The target is flavodoxin.

Target sequence: MKIGIIAYSKTGNTLYVAEKLRDRLISAGKEASVIRLRSETPDLERYEGLIFCSPVNGGAPADPMKSYLAKMKSLQGKKVALMATGLFPASMGRKQTLKYMKSICKDKGAEIVGQGSVGWWSFGREKKIEKLVEDLSSFFL

Starting binder sequence: NPLLKEIKDHMSKLFENKKVFEEFFKKVEKKVKKAEKVIKDDDALVEAMAKIIVSELEKALKNGKIGEDEYKNIMSQMLQ

Predicted structure:
């Protein structure tokens, strides 16, 4: 299974988690790539699995990810997981962001296999990131 | 509280006026210290810290210490 990890990251927090996801999947014998969302849109056809990773922006993904999700073609036949990072607790944007991303991907035909998030301002942040990475990667093993 | 120091360092870069920031964050620190005495769960404490920060930022706006555009920018950056 080829897994594409599509990440937008402004400060590097989202990319840090996305790279740990990639490394975990590779260590488990999967082909996984992190694709940073920039001005060009990646071709998703080659991936059977996708993980969309975004920081929050007031209860939605960051604008570049929001725009990308809106312009995507069909996700039919794709297994999709969703990941969000934010500074604040889940009740202050991360849950809403995951719901937003999930809704769009489902409308485009994706099989949503899981989701998760981490707050950067949290005690035991690295342990929470490790658990998030294990949980999300398990859906593609 | 190493988490509160990380928050302070991040937020100090978001305020236009350093004196206004220091005045704001002293109030945050005082209220967080009170919350630490009562709230034992780490995740619950982070929730309380977030609510304290938002409340003090709203007061700074209402008291004219920061403008509406500055308030919106700070909130936008914190919600990323």
């Amino acid at each position: 299974m080829k897994i594409g990890i599509i990440a937008y990251s402004k400060t590097g927090n989202t990319l840090y988690v996305a790279e740990k996801l990639r490394d975990r999947l590779i260590s488990a014998g999967k082909e996984a790539s992190v694709i940073r969302l920039r001005s060009e849109t990646p071709d998703l056809e080659r991936y059977e699995g996708l993980i969309f990773c975004s920081p929050v922006n007031g209860g939605a993904p960051a604008d570049p990810m929001k725009s990308y999700l809106a312009k995507m073609k069909s996700l039919q036949g794709k297994k999709v997981a969703l990941m969000a990072t934010g500074l604040f607790p889940a009740s202050m944007g991360r849950k809403q962001t995951l719901k937003y991303m999930k809704s769009i991907c489902k409308d485009k035909g994706a099989e949503i296999v899981g989701q998760g998030s981490v707050g950067w301002w949290s005690f035991g942040r690295e342990k929470k990131i490790e658990k998030l990475v294990e949980d999300l990667s398990s859906f593609f093993l | 509280n190493p988490l509160l120091k990380e928050i302070k360092d991040h937020m100090s870069k978001l305020f236009e006026n350093k004196k206004v920031f220091e005045e704001f964050f002293k109030k945050v620190e005082k209220k967080v210290k009170k919350a630490e005495k009562v709230i034992k769960d780490d995740d619950a404490l982070v929730e309380a810290m977030a609510k304290i920060i938002v409340s003090e930022l709203e007061k700074a706006l209402k008291n004219g210490k920061i403008g509406e555009d500055e308030y919106k920018n700070i909130m936008s950056q914190m919600l990323q």

All structures and binding outcomes here are computational predictions, and none comes from an assay.

Problem: Does the N1T, E47H mutant bind less or more avidly than the starting design?

Solution: Less avidly, by prediction, so the start remains the working design. Binder E47, in helix 3, rests on target P89 and hydrogen-bonds to S91, while the binder's N1 only grazes target F123. Histidine may replace glutamate poorly, but the mutant cannot be placed reliably, and neither mutation is tested alone.

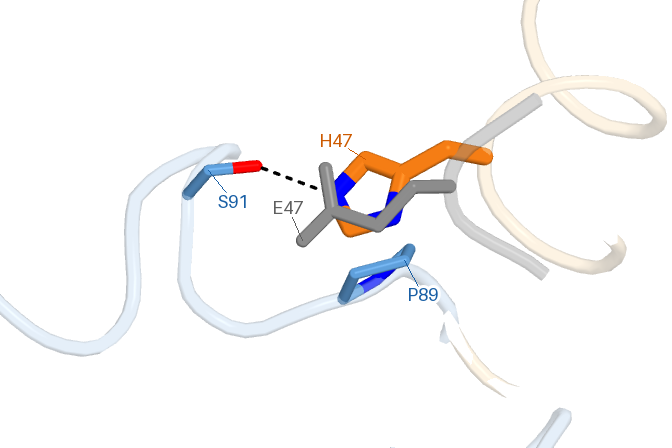
E47H beside target P89 and S91, with the old side chain gray, the new one orange and target residues blue. Dashes in these pictures mark polar contacts in a single prediction; a bond that most other predictions lack is treated as absent in the text.

Problem: Sort the D43I, Q80L mutant into one of three bins: stronger binder, weaker binder or no change.

Solution: A far weaker predicted binder, and it is dropped. Binder D43, in helix 3, forms a salt bridge with target K128, and the binder's terminal Q80 shares a backbone hydrogen bond with target L87. Isoleucine cannot keep the bridge, though without a dependable model of the mutant the cause stays uncertain.

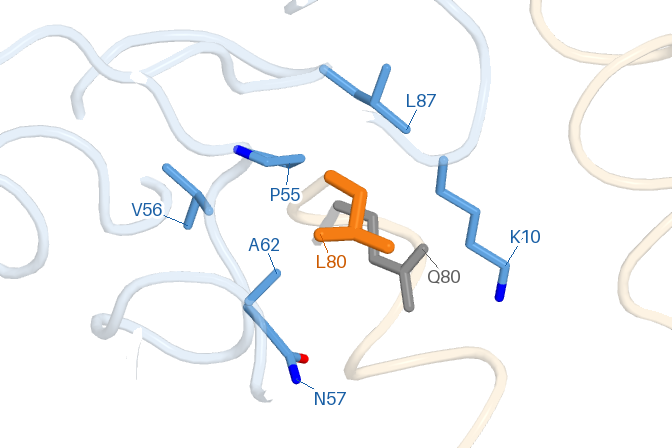
Q80L with target V56, N57 and L87 among its neighbors.

Problem: Do K51D and L79V make a better or a worse binder?

Solution: A worse one, as computed, so neither is kept. Binder K51, in helix 3, brushes target M92, which aspartate does not. In helix 4, valine loses the leucine's light touch on target F88 and M92. Binder A50 also leaves target M92, and binder V54 leaves target F88, suggesting that covering this hydrophobic patch matters.

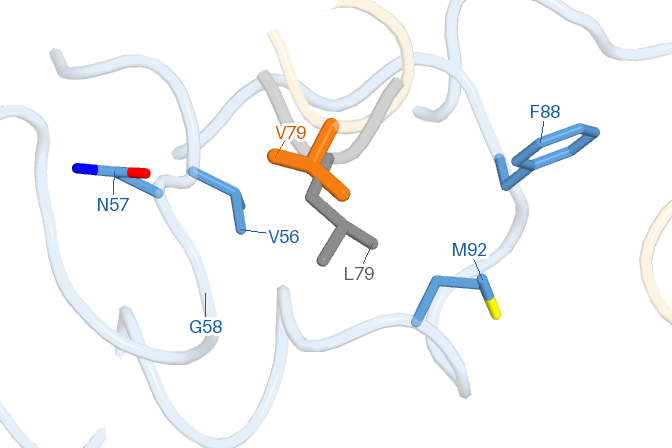
L79V near target V56, N57, G58, F88 and M92.

Problem: Do V46D and N63D undermine what the working design already does well?

Solution: No, they are predicted to build on it, and this mutant becomes the working design. Binder V46, in helix 3, lies against target P89 and F123. Aspartate there touches target P89 and S122, hydrogen-bonds to the F123 backbone and forms a salt bridge with K128. Binder E36 and M49 gain contacts, while E47 and A50 lose some. Binder position 63 makes no lasting contact, so the new polar bonds are the likelier explanation.

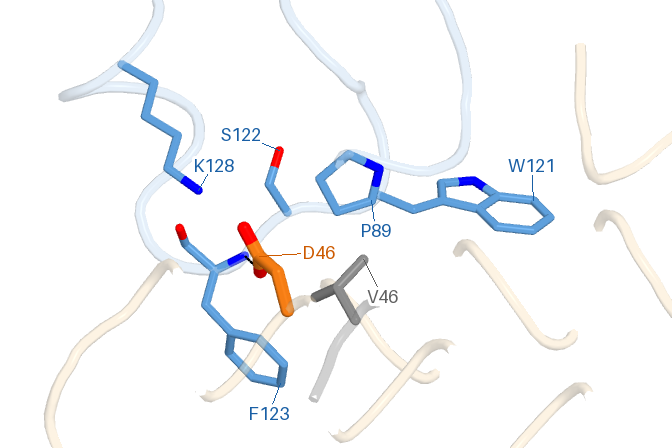
V46D among target P89, S122, F123 and K128.

Problem: Does the L45W, Q80L mutant bind less or more avidly than the working design?

Solution: Far less avidly in the model, and it is discarded. Tryptophan in helix 3 still meets target F123, as leucine did, but binder L3, E36 and M49 all lose that ring, perhaps crowded out. Binder L80 lies against target N57 and gives up the backbone bond to L87. Either loss could contribute.

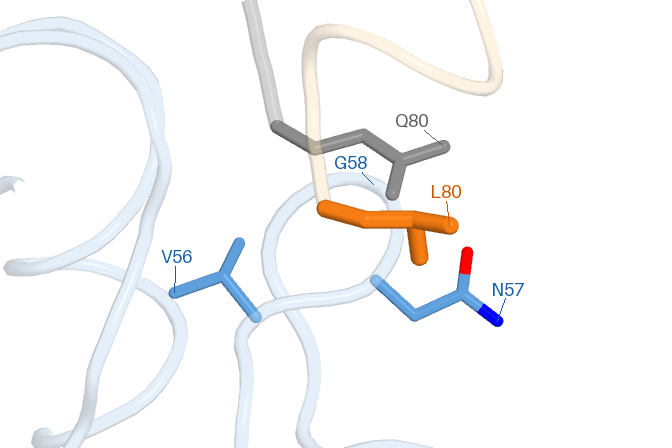
Q80L beside target V56, N57 and G58.

Problem: Which bin fits D43H with V54I: stronger, weaker or unchanged?

Solution: Stronger, by prediction, and both helix 3 mutations carry forward. Binder H43 trades the salt bridge with target K128 for simple packing, while binder D46 still pairs with that lysine. The larger I54 keeps the valine's contact with target F88 and adds M92, and binder E47 and A50 recover their lost contacts. Fuller hydrophobic coverage plausibly helps, although the two effects are not separated.

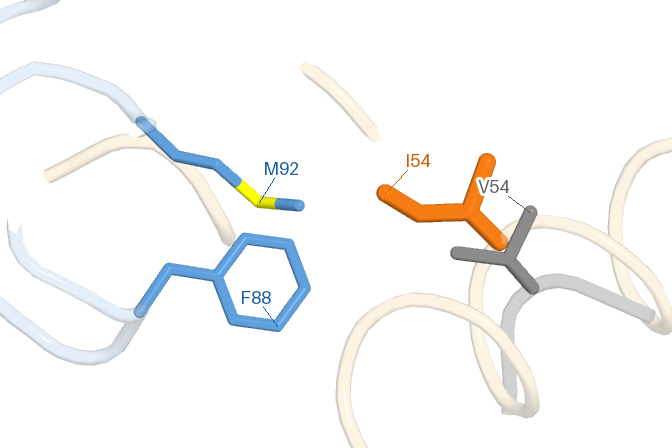
V54I with target F88 and M92.

Problem: Do D46T and I54V turn this into a better or a worse binder?

Solution: A far worse predicted binder, so the working design stands. No trustworthy complex emerges. Binder D46 hydrogen-bonds to target S122 and the F123 backbone and pairs with K128, a charge pairing that threonine cannot supply. I54V shortens the side chain covering target F88 and M92. Since earlier designs tolerate V54, suspicion falls more on D46T.

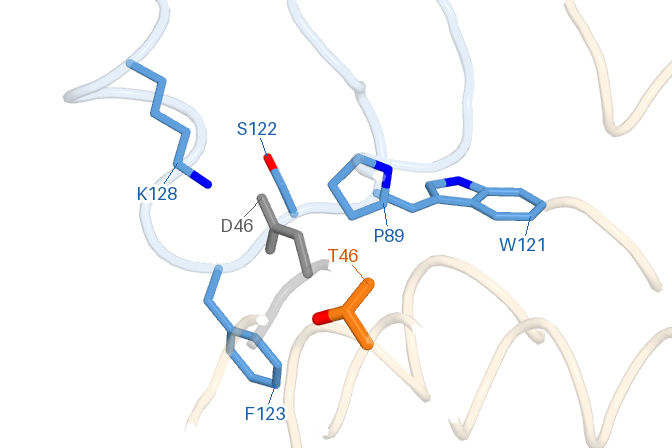
D46T near target S122, F123 and K128.

Problem: Do M49I and Q80E undermine the working design?

Solution: Yes, predicted binding falls sharply, and both are rejected. Binder M49, in helix 3, spans target W121 and F123, which a shorter, branched isoleucine may struggle to do. Q80E adds negative charge where the binder's tail bonds to the backbone of target L87. The mutant's placement is too uncertain to show which matters.

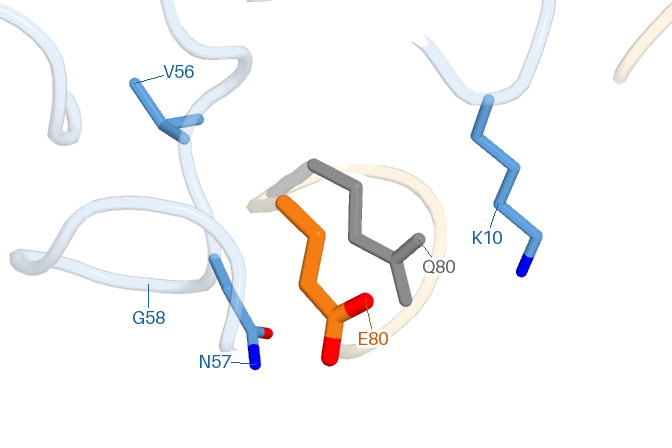
Q80E laid onto the earlier design's pose, near target K10, V56, N57 and G58.

Problem: Is binding less or more avid with H10Y and D42W?

Solution: Much less avid, as modelled, and the mutant is set aside. In helix 1, binder H10 leans on target W121, whereas tyrosine meets L87 instead. In helix 3, binder W42 touches target F123 as aspartate did. Binder L79 also loses a backbone hydrogen bond with target G58, so the bulkier rings may disturb the fit at a distance.

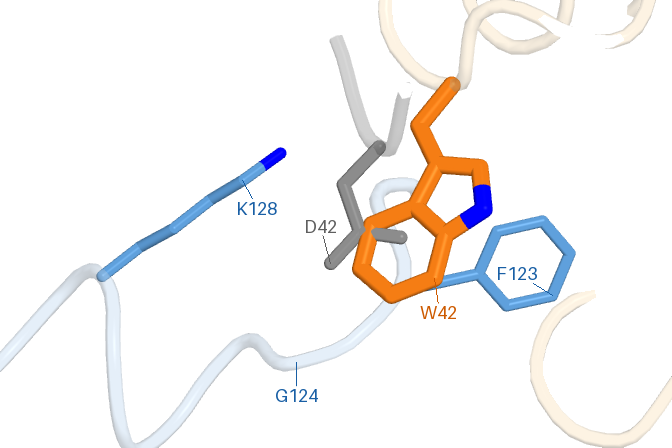
D42W beside target F123, G124 and K128.

Problem: Classify the D9N, A60L mutant as stronger, weaker or unchanged.

Solution: Far weaker in the prediction, and it is not kept. Neither position, in helices 1 and 3 respectively, holds a lasting target contact before or after. Yet the binder shifts, separating its A50, I54 and L79 from target P89, M92 and G58, respectively. The contacts do not explain why it moves.

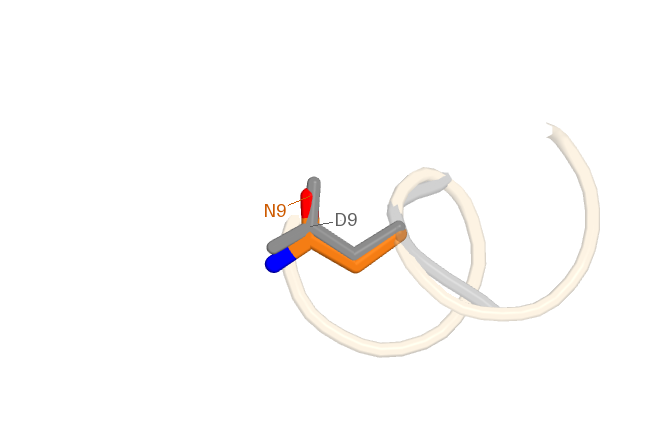
D9N with the old binder laid onto the new pose and no target residue close enough to draw.

Problem: Is the binder better or worse with E36I and D42F?

Solution: Better, as computed, and this becomes the working design. Binder positions 36, in helix 2, and 42, in helix 3, touch target F123 both before and after, and phenylalanine also reaches target G124. Two nonpolar side chains probably suit the target's aromatic ring better than two carboxylates, which are costly to shield from water. The gain comes despite binder I53 losing target F88.

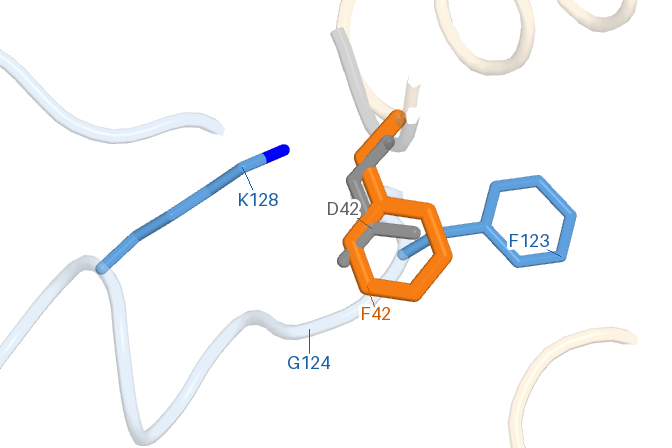
D42F beside target F123, G124 and K128.

Problem: Do F42D and D46E undercut the working design's strengths?

Solution: Yes, they weaken predicted binding, and neither stays. Binder D42 keeps target F123 but loses G124. The longer E46 retains the bonds to target K128 and the F123 backbone, but not the hydrogen bond to S122. Binder I36 also leaves target F123, and binder M49 and I53 leave target W121. Keeping the salt bridge is apparently not enough when the surrounding fit loosens.

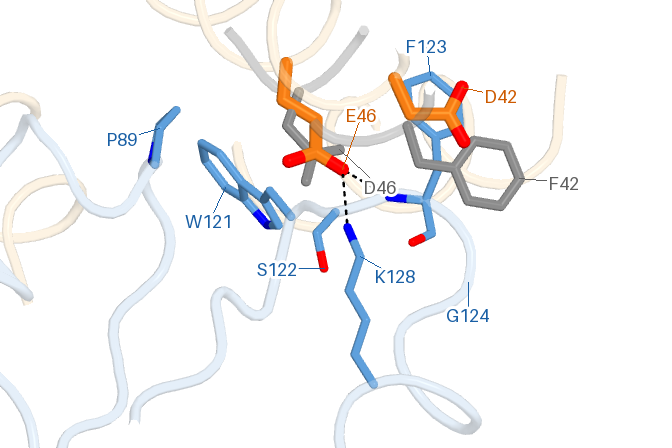
D46E and F42D among target W121, S122, F123, G124 and K128.

Problem: Would the I36F, L45W mutant bind less or more avidly?

Solution: Far less avidly, by prediction, so it is dropped. Binder I36 and L45 both press on target F123, from helices 2 and 3. Two larger rings may overfill that space, but there is no reliable bound structure to confirm it.

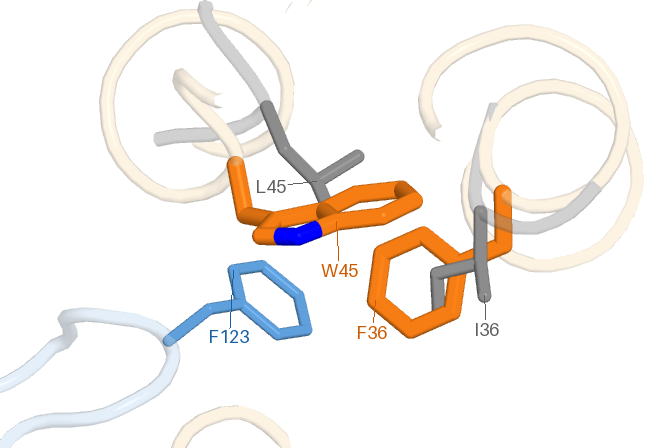
L45W and I36F laid onto the earlier design's pose, around target F123.

Problem: Where does F42I with I53F belong: stronger, weaker or no change?

Solution: Much weaker in the model, and the working design is retained. Both helix 3 positions switch partners: binder residue 42 leaves target F123 and G124 for K128, and binder residue 53 leaves target W121 for F88. Binder D46, M49 and A50 lose, respectively, the hydrogen bond to target S122 and the contacts with W121 and M92. Thinner packing around the target's W121 and F123 is a likely cost.

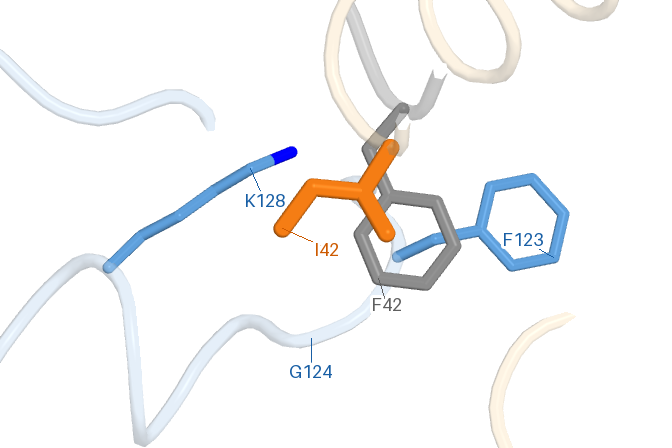
F42I near target F123, G124 and K128.

Problem: Do L3V and H10F yield a better or a worse binder?

Solution: A far worse one is predicted, and both helix 1 mutations are discarded. Binder L3 lies across target W121, S122 and F123, and binder H10 meets that same tryptophan. Valine may lack the reach, and phenylalanine lacks histidine's polar nitrogens, but the mutant finds no convincing position from which to judge.

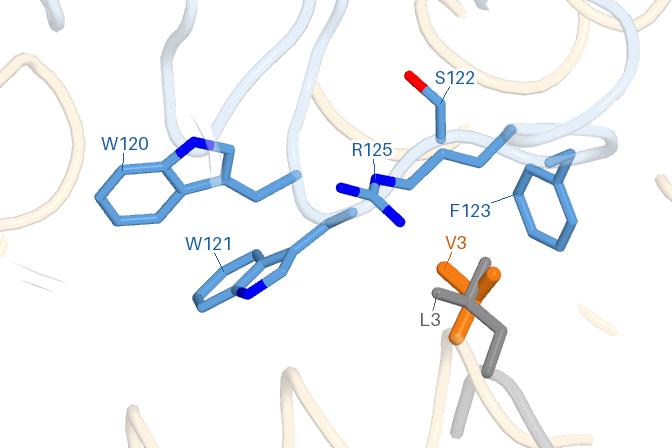
L3V near target W121, S122, F123 and R125.

Problem: Do L45W and M78F undermine what the working design achieves?

Solution: Yes, computed binding suffers greatly, and neither is adopted. Binder L45 contacts target F123, while binder M78, in helix 4, touches target F88 and W121. Rigid rings may fit these places poorly, though the mutant's arrangement is unresolved. Every mutant containing L45W fares far worse, but it always comes with a second mutation.

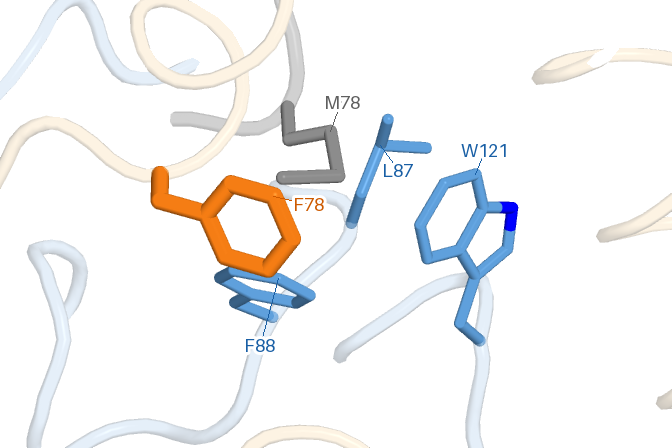
M78F laid onto the earlier design's pose, near target L87, F88 and W121.

The best design overall carries E36I, D42F, D43H, V46D, V54I and N63D. It is predicted to bind far better than the start, with a confidently modelled interface.

Final binder sequence: NPLLKEIKDHMSKLFENKKVFEEFFKKVEKKVKKAIKVIKDFHALDEAMAKIIISELEKALKDGKIGEDEYKNIMSQMLQ

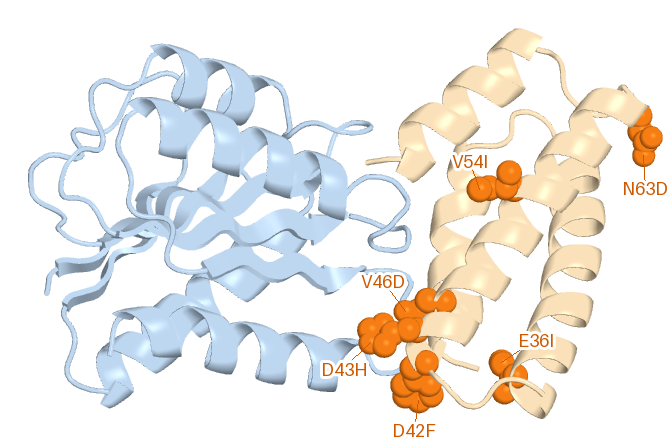
The whole final complex, with the target pale blue, the binder pale orange and side chains that differ from the start as orange spheres.

The predictions favor a binder that wraps target W121 and F123 in well-fitted, mostly nonpolar side chains. Binder L3 and M49 touch both rings. Binder I7, H10, M11, I53 and M78 surround the tryptophan, and I36, F42 and L45 surround the phenylalanine. The target's F88, P89 and M92 patch also suits nonpolar cover, supplied by the binder's small A50 and larger I54, M78 and L79.

Among polar contacts, the models favor aspartate at binder position 46, where it reaches target S122, K128 and the F123 backbone. Binder E6 pairs with target R125, binder E47 hydrogen-bonds to target S91, and the backbone of binder L79 and Q80 bonds to target G58 and L87.

Because mutations come in pairs, the warnings are inferences. The predictions argue against larger aromatic rings at binder positions 10, 36, 45, 53 and 78, shorter side chains at 3, 49 and 79, and replacing F42, D46 or Q80. Even positions away from the interface call for care, since changing them can shift the whole modelled binder.